The target is a putative transcriptional regulator from Eubacteriales, possibly a single domain of it.

Target sequence: MANGKVIITLDEYRLKRGISKYKLIKNCNLSPAQLNSYCNNKVARIDLPVLARICDYLKCEISDILKYIPADE

Starting nanobody binder, numbered sequentially along the chain: QVQLQESGGGLVQAGGSLRLSCAASGRLSSLDNIGWFRQAPGKEREFVATVLITIDTLVYADFVKGRFTLSRDNAKNMVYLQMNSLKPEDTAVYYCGAESDDLDPSPGDPLDYWGQGTQVTVSS

Predicted complex (target, then binder):
Amino acid sequence: MANGKVIITLDEYRLKRGISKYKLIKNCNLSPAQLNSYCNNKVARIDLPVLARICDYLKCEISDILKYIPADE
Amino acid sequence: QVQLQESGGGLVQAGGSLRLSCAASGRLSSLDNIGWFRQAPGKEREFVATVLITIDTLVYADFVKGRFTLSRDNAKNMVYLQMNSLKPEDTAVYYCGAESDDLDPSPGDPLDYWGQGTQVTVSS
Repeated sequence: MANGKVIITLDEYRLKRGISKYKLIKNCNLSPAQLNSYCNNKVARIDLPVLARICDYLKCEISDILKYIPADE
Repeated sequence: QVQLQESGGGLVQAGGSLRLSCAASGRLSSLDNIGWFRQAPGKEREFVATVLITIDTLVYADFVKGRFTLSRDNAKNMVYLQMNSLKPEDTAVYYCGAESDDLDPSPGDPLDYWGQGTQVTVSS
């Protein structure tokens, strides 16, 4: 039985908003490596406090930066 | 460091088409993303379209509404923007922009590397 996947869509969202990786690093207290892991979907876990800081800075909802892709996609 | 060079801009009537090209000085596979922004006089630079190289995903601004198509040729290190059904409000300088996968992003800009821009003018 195949499962869908959850992806982080932060990179496309911040690009559409014209927000640099530098601003995300500085305003959300992220390391460059941490941000790149999120943008490249190279994480198996996500810290809820980090997610909250990102959403607070971007004034967005979790659904703007996390998507579920069903297995038949 | 990556250098980007745009070409293909010009003057076209409303409803017409143009194809913009961006030549990169290195392999596209070494980039996180490469794509297009535009800036009309008196306005801020705005996102048009990009390819997220690492996850092979195309992203378009909402105003594009299927009129523009982004494509790439990895062998030639080229990215193309096919612009159809052009409108006068599409008039702008179009910039190719990219981010590398380095871990030290530049302050102040949304992307690390920019071309010099190519003018697109759409007359009514």

Every structure here, and every gain, loss or tie, is a computational estimate rather than a measurement.

## Trial 1: L52K and D101G

The binder's L52, in CDR2, packs against target D11, while D101 in CDR3 grazes target N36. What happens with L52K and D101G?

Prediction: The ranking is about the same, so the starting design remains the running best. K52 forms a salt bridge with D11 but sits near the target's positive R14 and K21, which may cancel the benefit. G101 makes no steady contact.

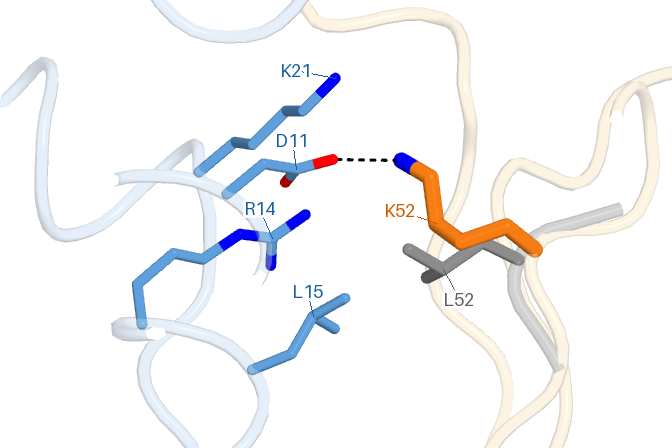
L52K near target D11, R14, L15 and K21, with the old side chain gray, the new one orange and target residues blue. Each close-up shows one of several predicted models, with close polar atoms joined by dashes; the text goes by what most predictions agree on, which may be fewer bonds.

## Trial 2: D32E, T50R and L111I

In the binder, CDR1's D32 forms a salt bridge with target K21, CDR2's T50 brushes L15, and CDR3's L111 brushes R14 and L15. How do D32E, T50R and L111I fare together?

Prediction: Far worse, and the substitutions are dropped. The complex cannot be modelled with confidence, so there are no new contacts to explain why.

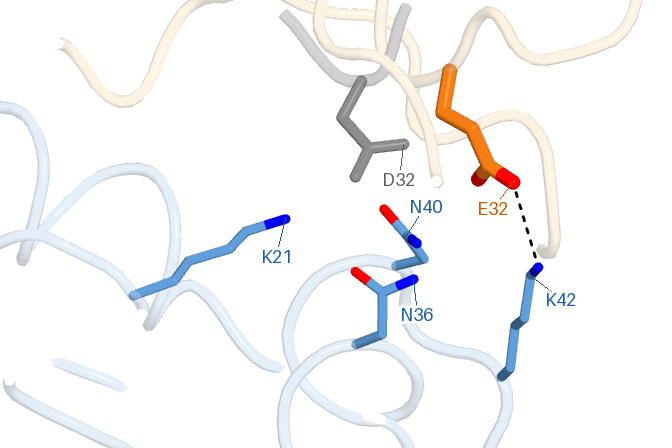
D32E with target K21, N36, N40 and K42.

## Trial 3: D112Y

The binder's D112, in CDR3, has no steady contact with the target. Does D112Y matter?

Prediction: The design ranks better and becomes the running best. Y112 packs against target S20, and the pose shifts, giving binder D32 an additional salt bridge with R14. The aromatic ring probably offers a packing surface that the short aspartate could not.

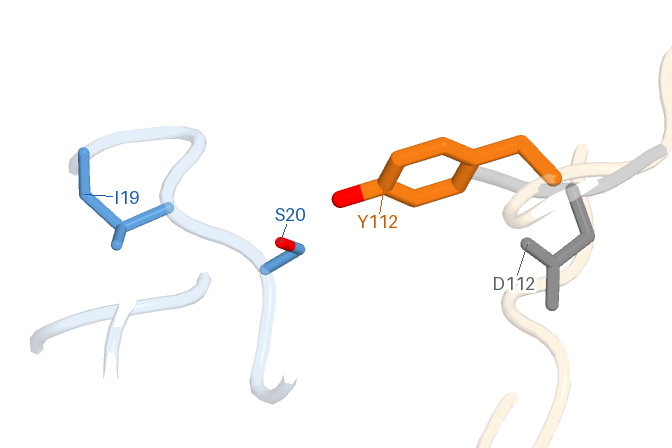
D112Y beside target I19 and S20.

## Trial 4: T57D and P105V

Binder T57 in CDR2 makes no lasting contact, while P105 in CDR3 now rests on target Y22. What follows from T57D and P105V?

Prediction: The pair ranks far worse and is discarded. No reliable pose emerges, leaving the cause unresolved.

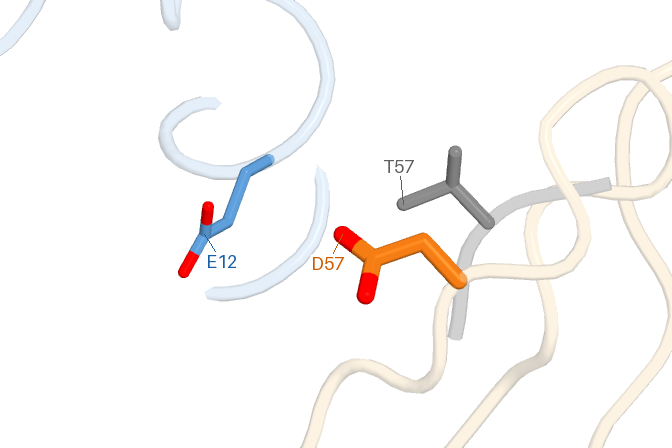
T57D with target E12.

## Trial 5: L52R and L111E

The binder's L52 lies against target D11 and L15, and its L111 against Y22. What if both become charged, through L52R and L111E?

Prediction: Predicted affinity is higher, and both enter the running best. R52 keeps the packing and adds a salt bridge to D11, though it lies near R14 and K21. E111 still packs on Y22, hydrogen bonds to S20 and pairs with K23. Each long side chain seems to combine packing with a complementary charge, but their shares of the gain are unknown.

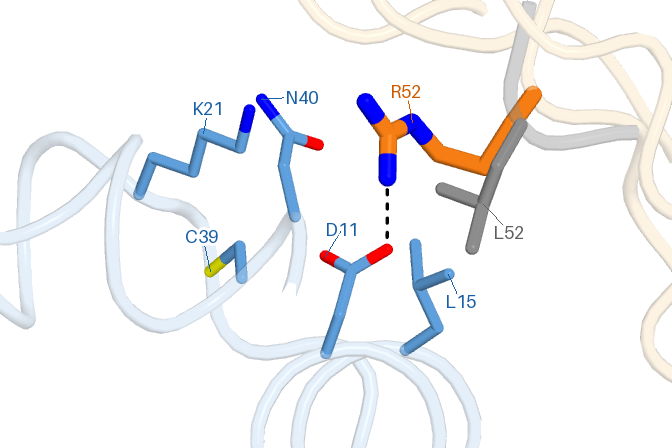
L52R among target D11, L15, K21, C39 and N40.

## Trial 6: R52L, E99D and P105L

Binder R52 pairs with target D11, and P105 touches Y22. E99, in CDR3, bridges to R14 and hydrogen bonds to the K21 backbone. Where do R52L, E99D and P105L lead?

Prediction: To a far worse rank, so the running best stands. Three contacting residues change at once, and without a trustworthy pose none can be singled out.

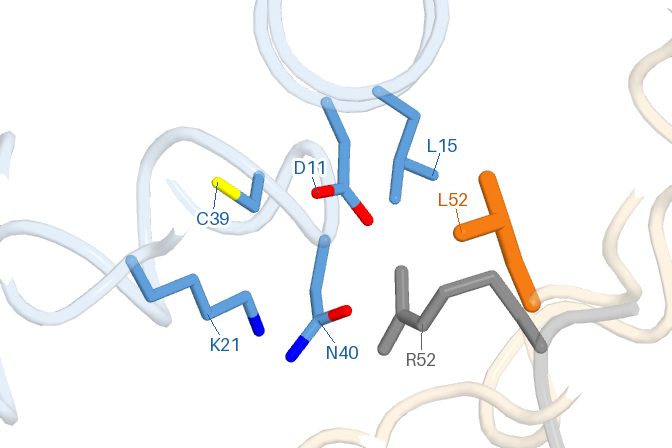
R52L with target D11, L15, K21, C39 and N40.

## Trial 7: S100A and P107R

Neither S100 nor P107, both in the binder's CDR3, touches the target steadily in the running best. What do S100A and P107R do?

Prediction: They rank better and are carried forward. A100 only grazes target K21, and R107 makes no steady contact, so direct contacts explain little. The loop may settle differently, since binder L103 now meets Y22 and D104 meets P32.

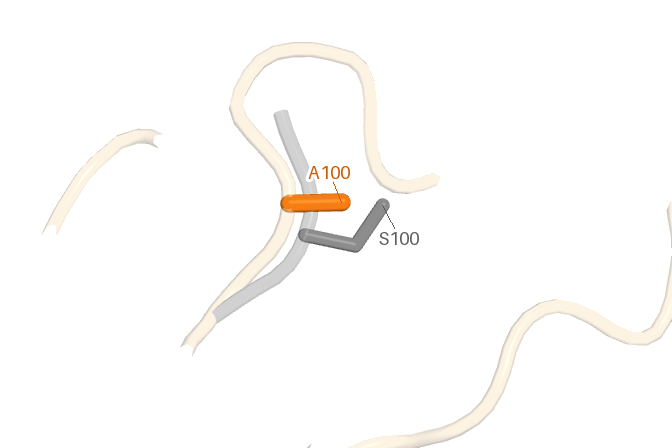
S100A, with no target residue close enough to be drawn.

## Trial 8: D101S, D102E and E111D

The backbone of binder D101 hydrogen bonds to target N36, which neighboring D102 just touches. E111 engages S20, Y22 and K23. What is the effect of D101S, D102E and E111D?

Prediction: Predicted affinity is lower, and none is kept. E102 gains a hydrogen bond to N36 as S101 loses one. D111 retains S20 and Y22 but loses the K23 salt bridge, plausibly because aspartate is one carbon shorter.

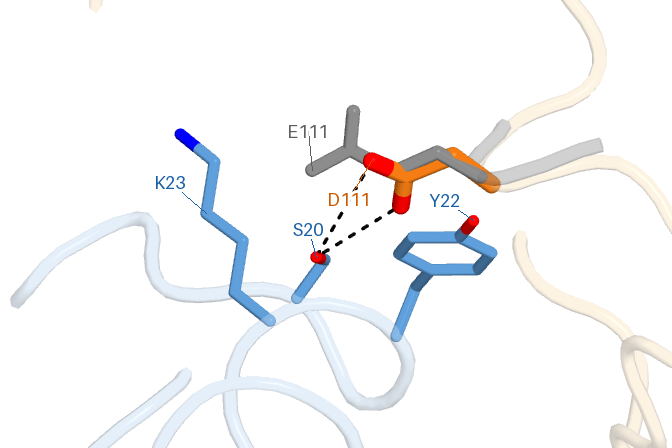
E111D near target S20, Y22 and K23.

## Trial 9: D101Y, D102N and Y112E

Binder D101 and D102 again sit by target N36, and Y112 lies on S20. How does the design respond to D101Y, D102N and Y112E?

Prediction: It ranks worse and is set aside. Y101 keeps the backbone bond and packs on N36, while N102 makes no steady contact. E112 hardly reaches S20, and binder E111 loses its hydrogen bond there. Weaker contact around S20 may outweigh the added packing.

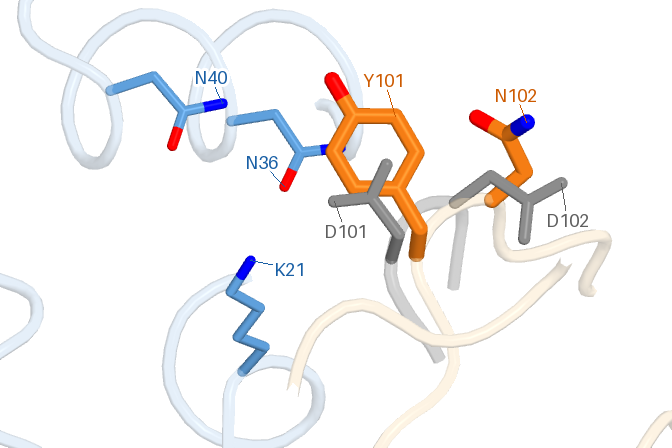
D101Y and D102N with target K21, N36 and N40.

## Trial 10: R52L and E111L

Binder R52 bonds with target D11 and N40, and E111 with S20 and K23. What happens when R52L and E111L restore both leucines?

Prediction: The computed affinity is lower, so the charged residues stay. L52 packs on D11, E12 and L15, and L111 on Y22, but their salt bridges and hydrogen bonds are gone. Packing alone appears insufficient at one or both sites.

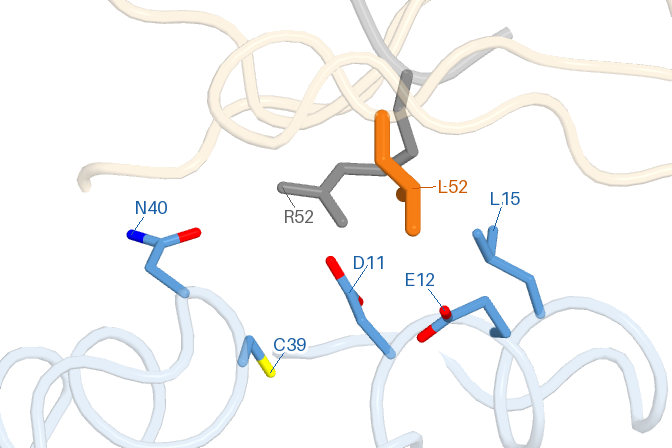
R52L beside target D11, E12, L15, C39 and N40.

## Trial 11: P105Y and E111P

The binder's P105 now packs against target Y22, I25 and K26, while E111 holds S20, Y22 and K23. What comes of P105Y and E111P?

Prediction: A far worse rank, with no dependable model of the complex, and neither is retained. Proline cannot supply the K23 salt bridge and restricts the backbone, but that explanation remains a guess.

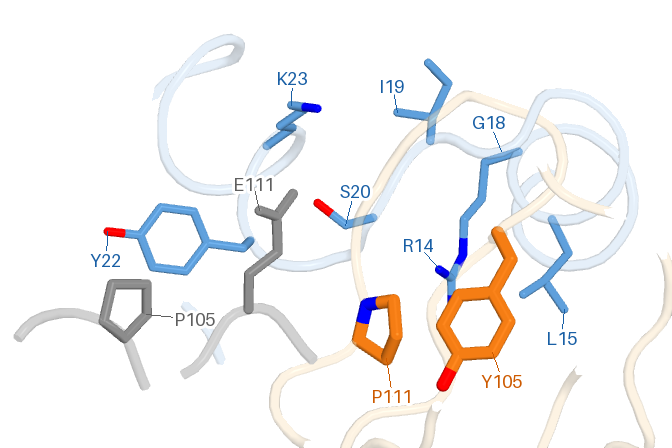
P105Y and E111P with target residues including S20, Y22 and K23.

## Trial 12: I55L, D102V and P105W

Binder I55 in CDR2 has no steady partner, D102 skims target N36, and P105 contacts Y22, I25 and K26. How do I55L, D102V and P105W compare?

Prediction: The trio ranks better and becomes the running best. V102 packs against K21, I25 and P32, W105 rests on Y22, and L55 grazes C39 and N40. Valine plausibly suits this largely nonpolar patch better than aspartate, although no substitution is tested alone.

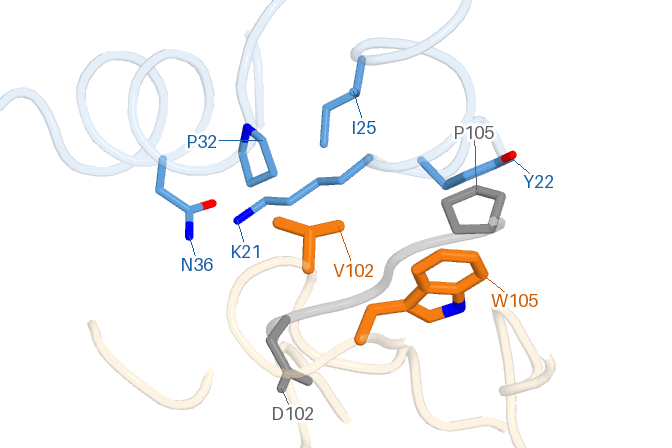
D102V and P105W with target K21, Y22, I25, P32 and N36.

## Trial 13: N33A

The binder's N33, in CDR1, only lightly touches target R14 and L15. What does N33A change?

Prediction: The design ranks far worse, so N33 stays. A33 has no steady contact, but so small a loss hardly explains the drop. Asparagine may help shape the loop that carries binder D32.

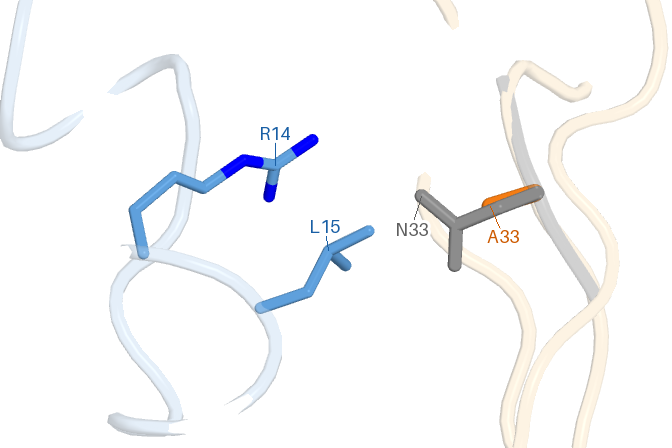
N33A near target R14 and L15.

## Trial 14: D32N and E111G

Binder D32 forms salt bridges with target R14 and K21, despite nearby D11. E111 pairs with K23 and contacts S20 and Y22. What is the result of D32N and E111G?

Prediction: Predicted affinity is far lower, and both are rejected. N32 still packs on K21 but forms no salt bridges, and G111 loses every steady contact. Removing both charges from this basic surface is the likely cause.

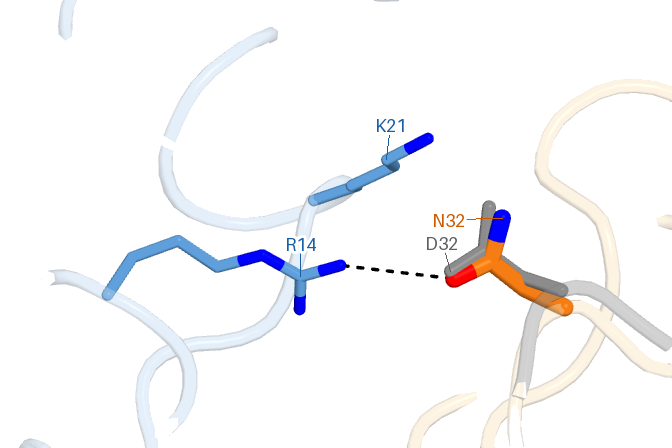
D32N beside target R14 and K21.

## Trial 15: E99D and V102D

Binder E99 contacts target R14, S20 and the K21 backbone, and V102 sits against K21, I25 and P32. How does the design do with E99D and V102D?

Prediction: It ranks far worse, leaving the running best unchanged. D99 preserves the glutamate's contacts, whereas D102 makes no steady contact, and binder E111 loses its bond to S20. Lost valine packing is the more visible suspect, though shortening residue 99 may also cost something.

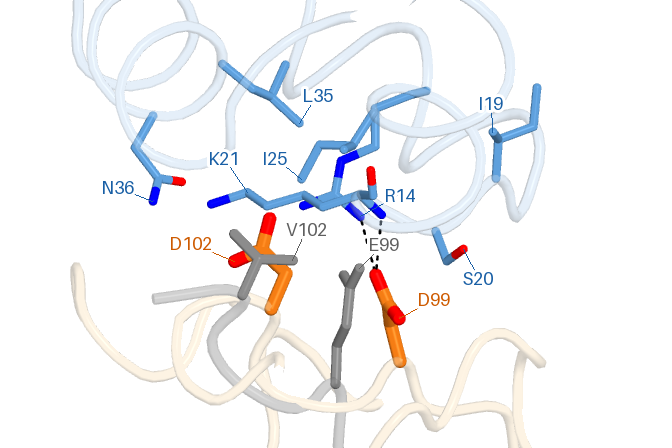
E99D and V102D with target residues including R14, S20, K21 and I25.

## Trial 16: Y112S

The binder's Y112 packs against target S20. What happens with Y112S, which keeps a hydroxyl group but removes the ring?

Prediction: Predicted affinity is lower, so tyrosine stays. S112 has no steady contact, binder E99 and E111 lose their contacts with S20, and D32 loses its bridge to R14. The ring probably supports the wider pose as well as its own contact.

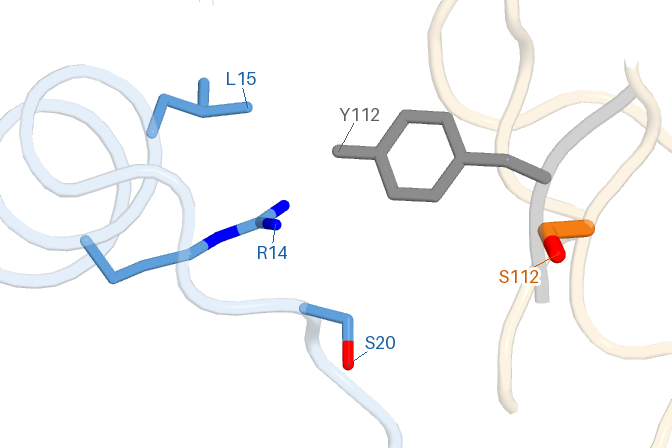
Y112S with target R14, L15 and S20.

## Trial 17: V59T

Binder V59, in CDR2, packs against target E12, L15 and K16. What does the similarly sized but more polar V59T do?

Prediction: It ranks worse and is not adopted. T59 keeps only E12, and binder R52 also loses contact with L15. A hydroxyl probably suits L15 and the carbon chain of K16 less well than a methyl does.

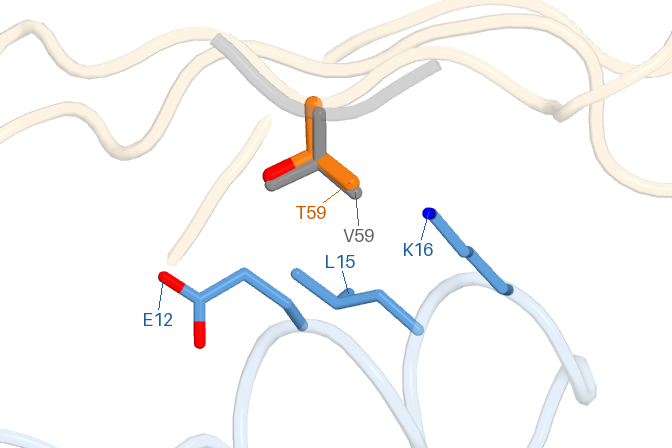
V59T beside target E12, L15 and K16.

## What the predictions favor

The overall best comes from trial 12 and carries L52R, I55L, S100A, D102V, P105W, P107R, L111E and D112Y. It ranks far better than the start, and its interface is modelled confidently.

Final sequence: QVQLQESGGGLVQAGGSLRLSCAASGRLSSLDNIGWFRQAPGKEREFVATVRITLDTLVYADFVKGRFTLSRDNAKNMVYLQMNSLKPEDTAVYYCGAEADVLDWSRGDPEYYWGQGTQVTVSS

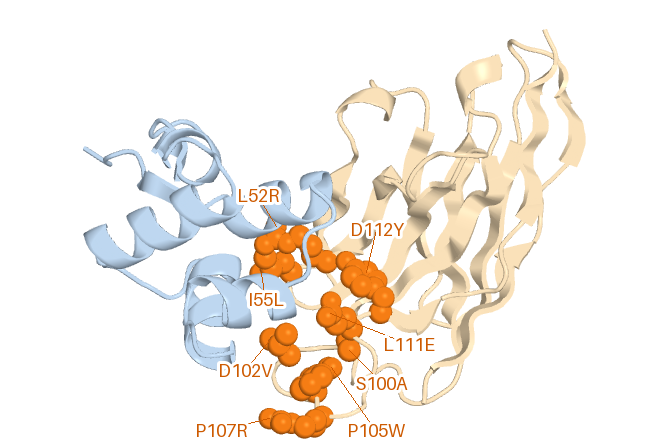
The final complex, with the target pale blue, the binder pale orange and side chains that differ from the start as orange spheres.

The predictions favor acidic binder residues facing the target's basic ones: D32 at R14 and K21, E99 at R14, framework D62 at K16, and E111, long enough to reach K23. Binder R52 supplies the opposite charge for target D11 and E12.

Around these pairs, the models favor nonpolar packing, with binder F47 and V59 on target L15 and K16, V102 on I25 and P32, and L103 on P32 and A33. Aromatic rings fit at binder 105, where tryptophan meets Y22, and at 112, where tyrosine meets S20.

The clearest things to avoid, each tested alone, are alanine in place of binder N33, threonine at 59, and serine or aspartate at 112. Combined substitutions also argue, less directly, against removing the charges at 32, 52 and 111, shortening E99 or E111, or returning aspartate to 102.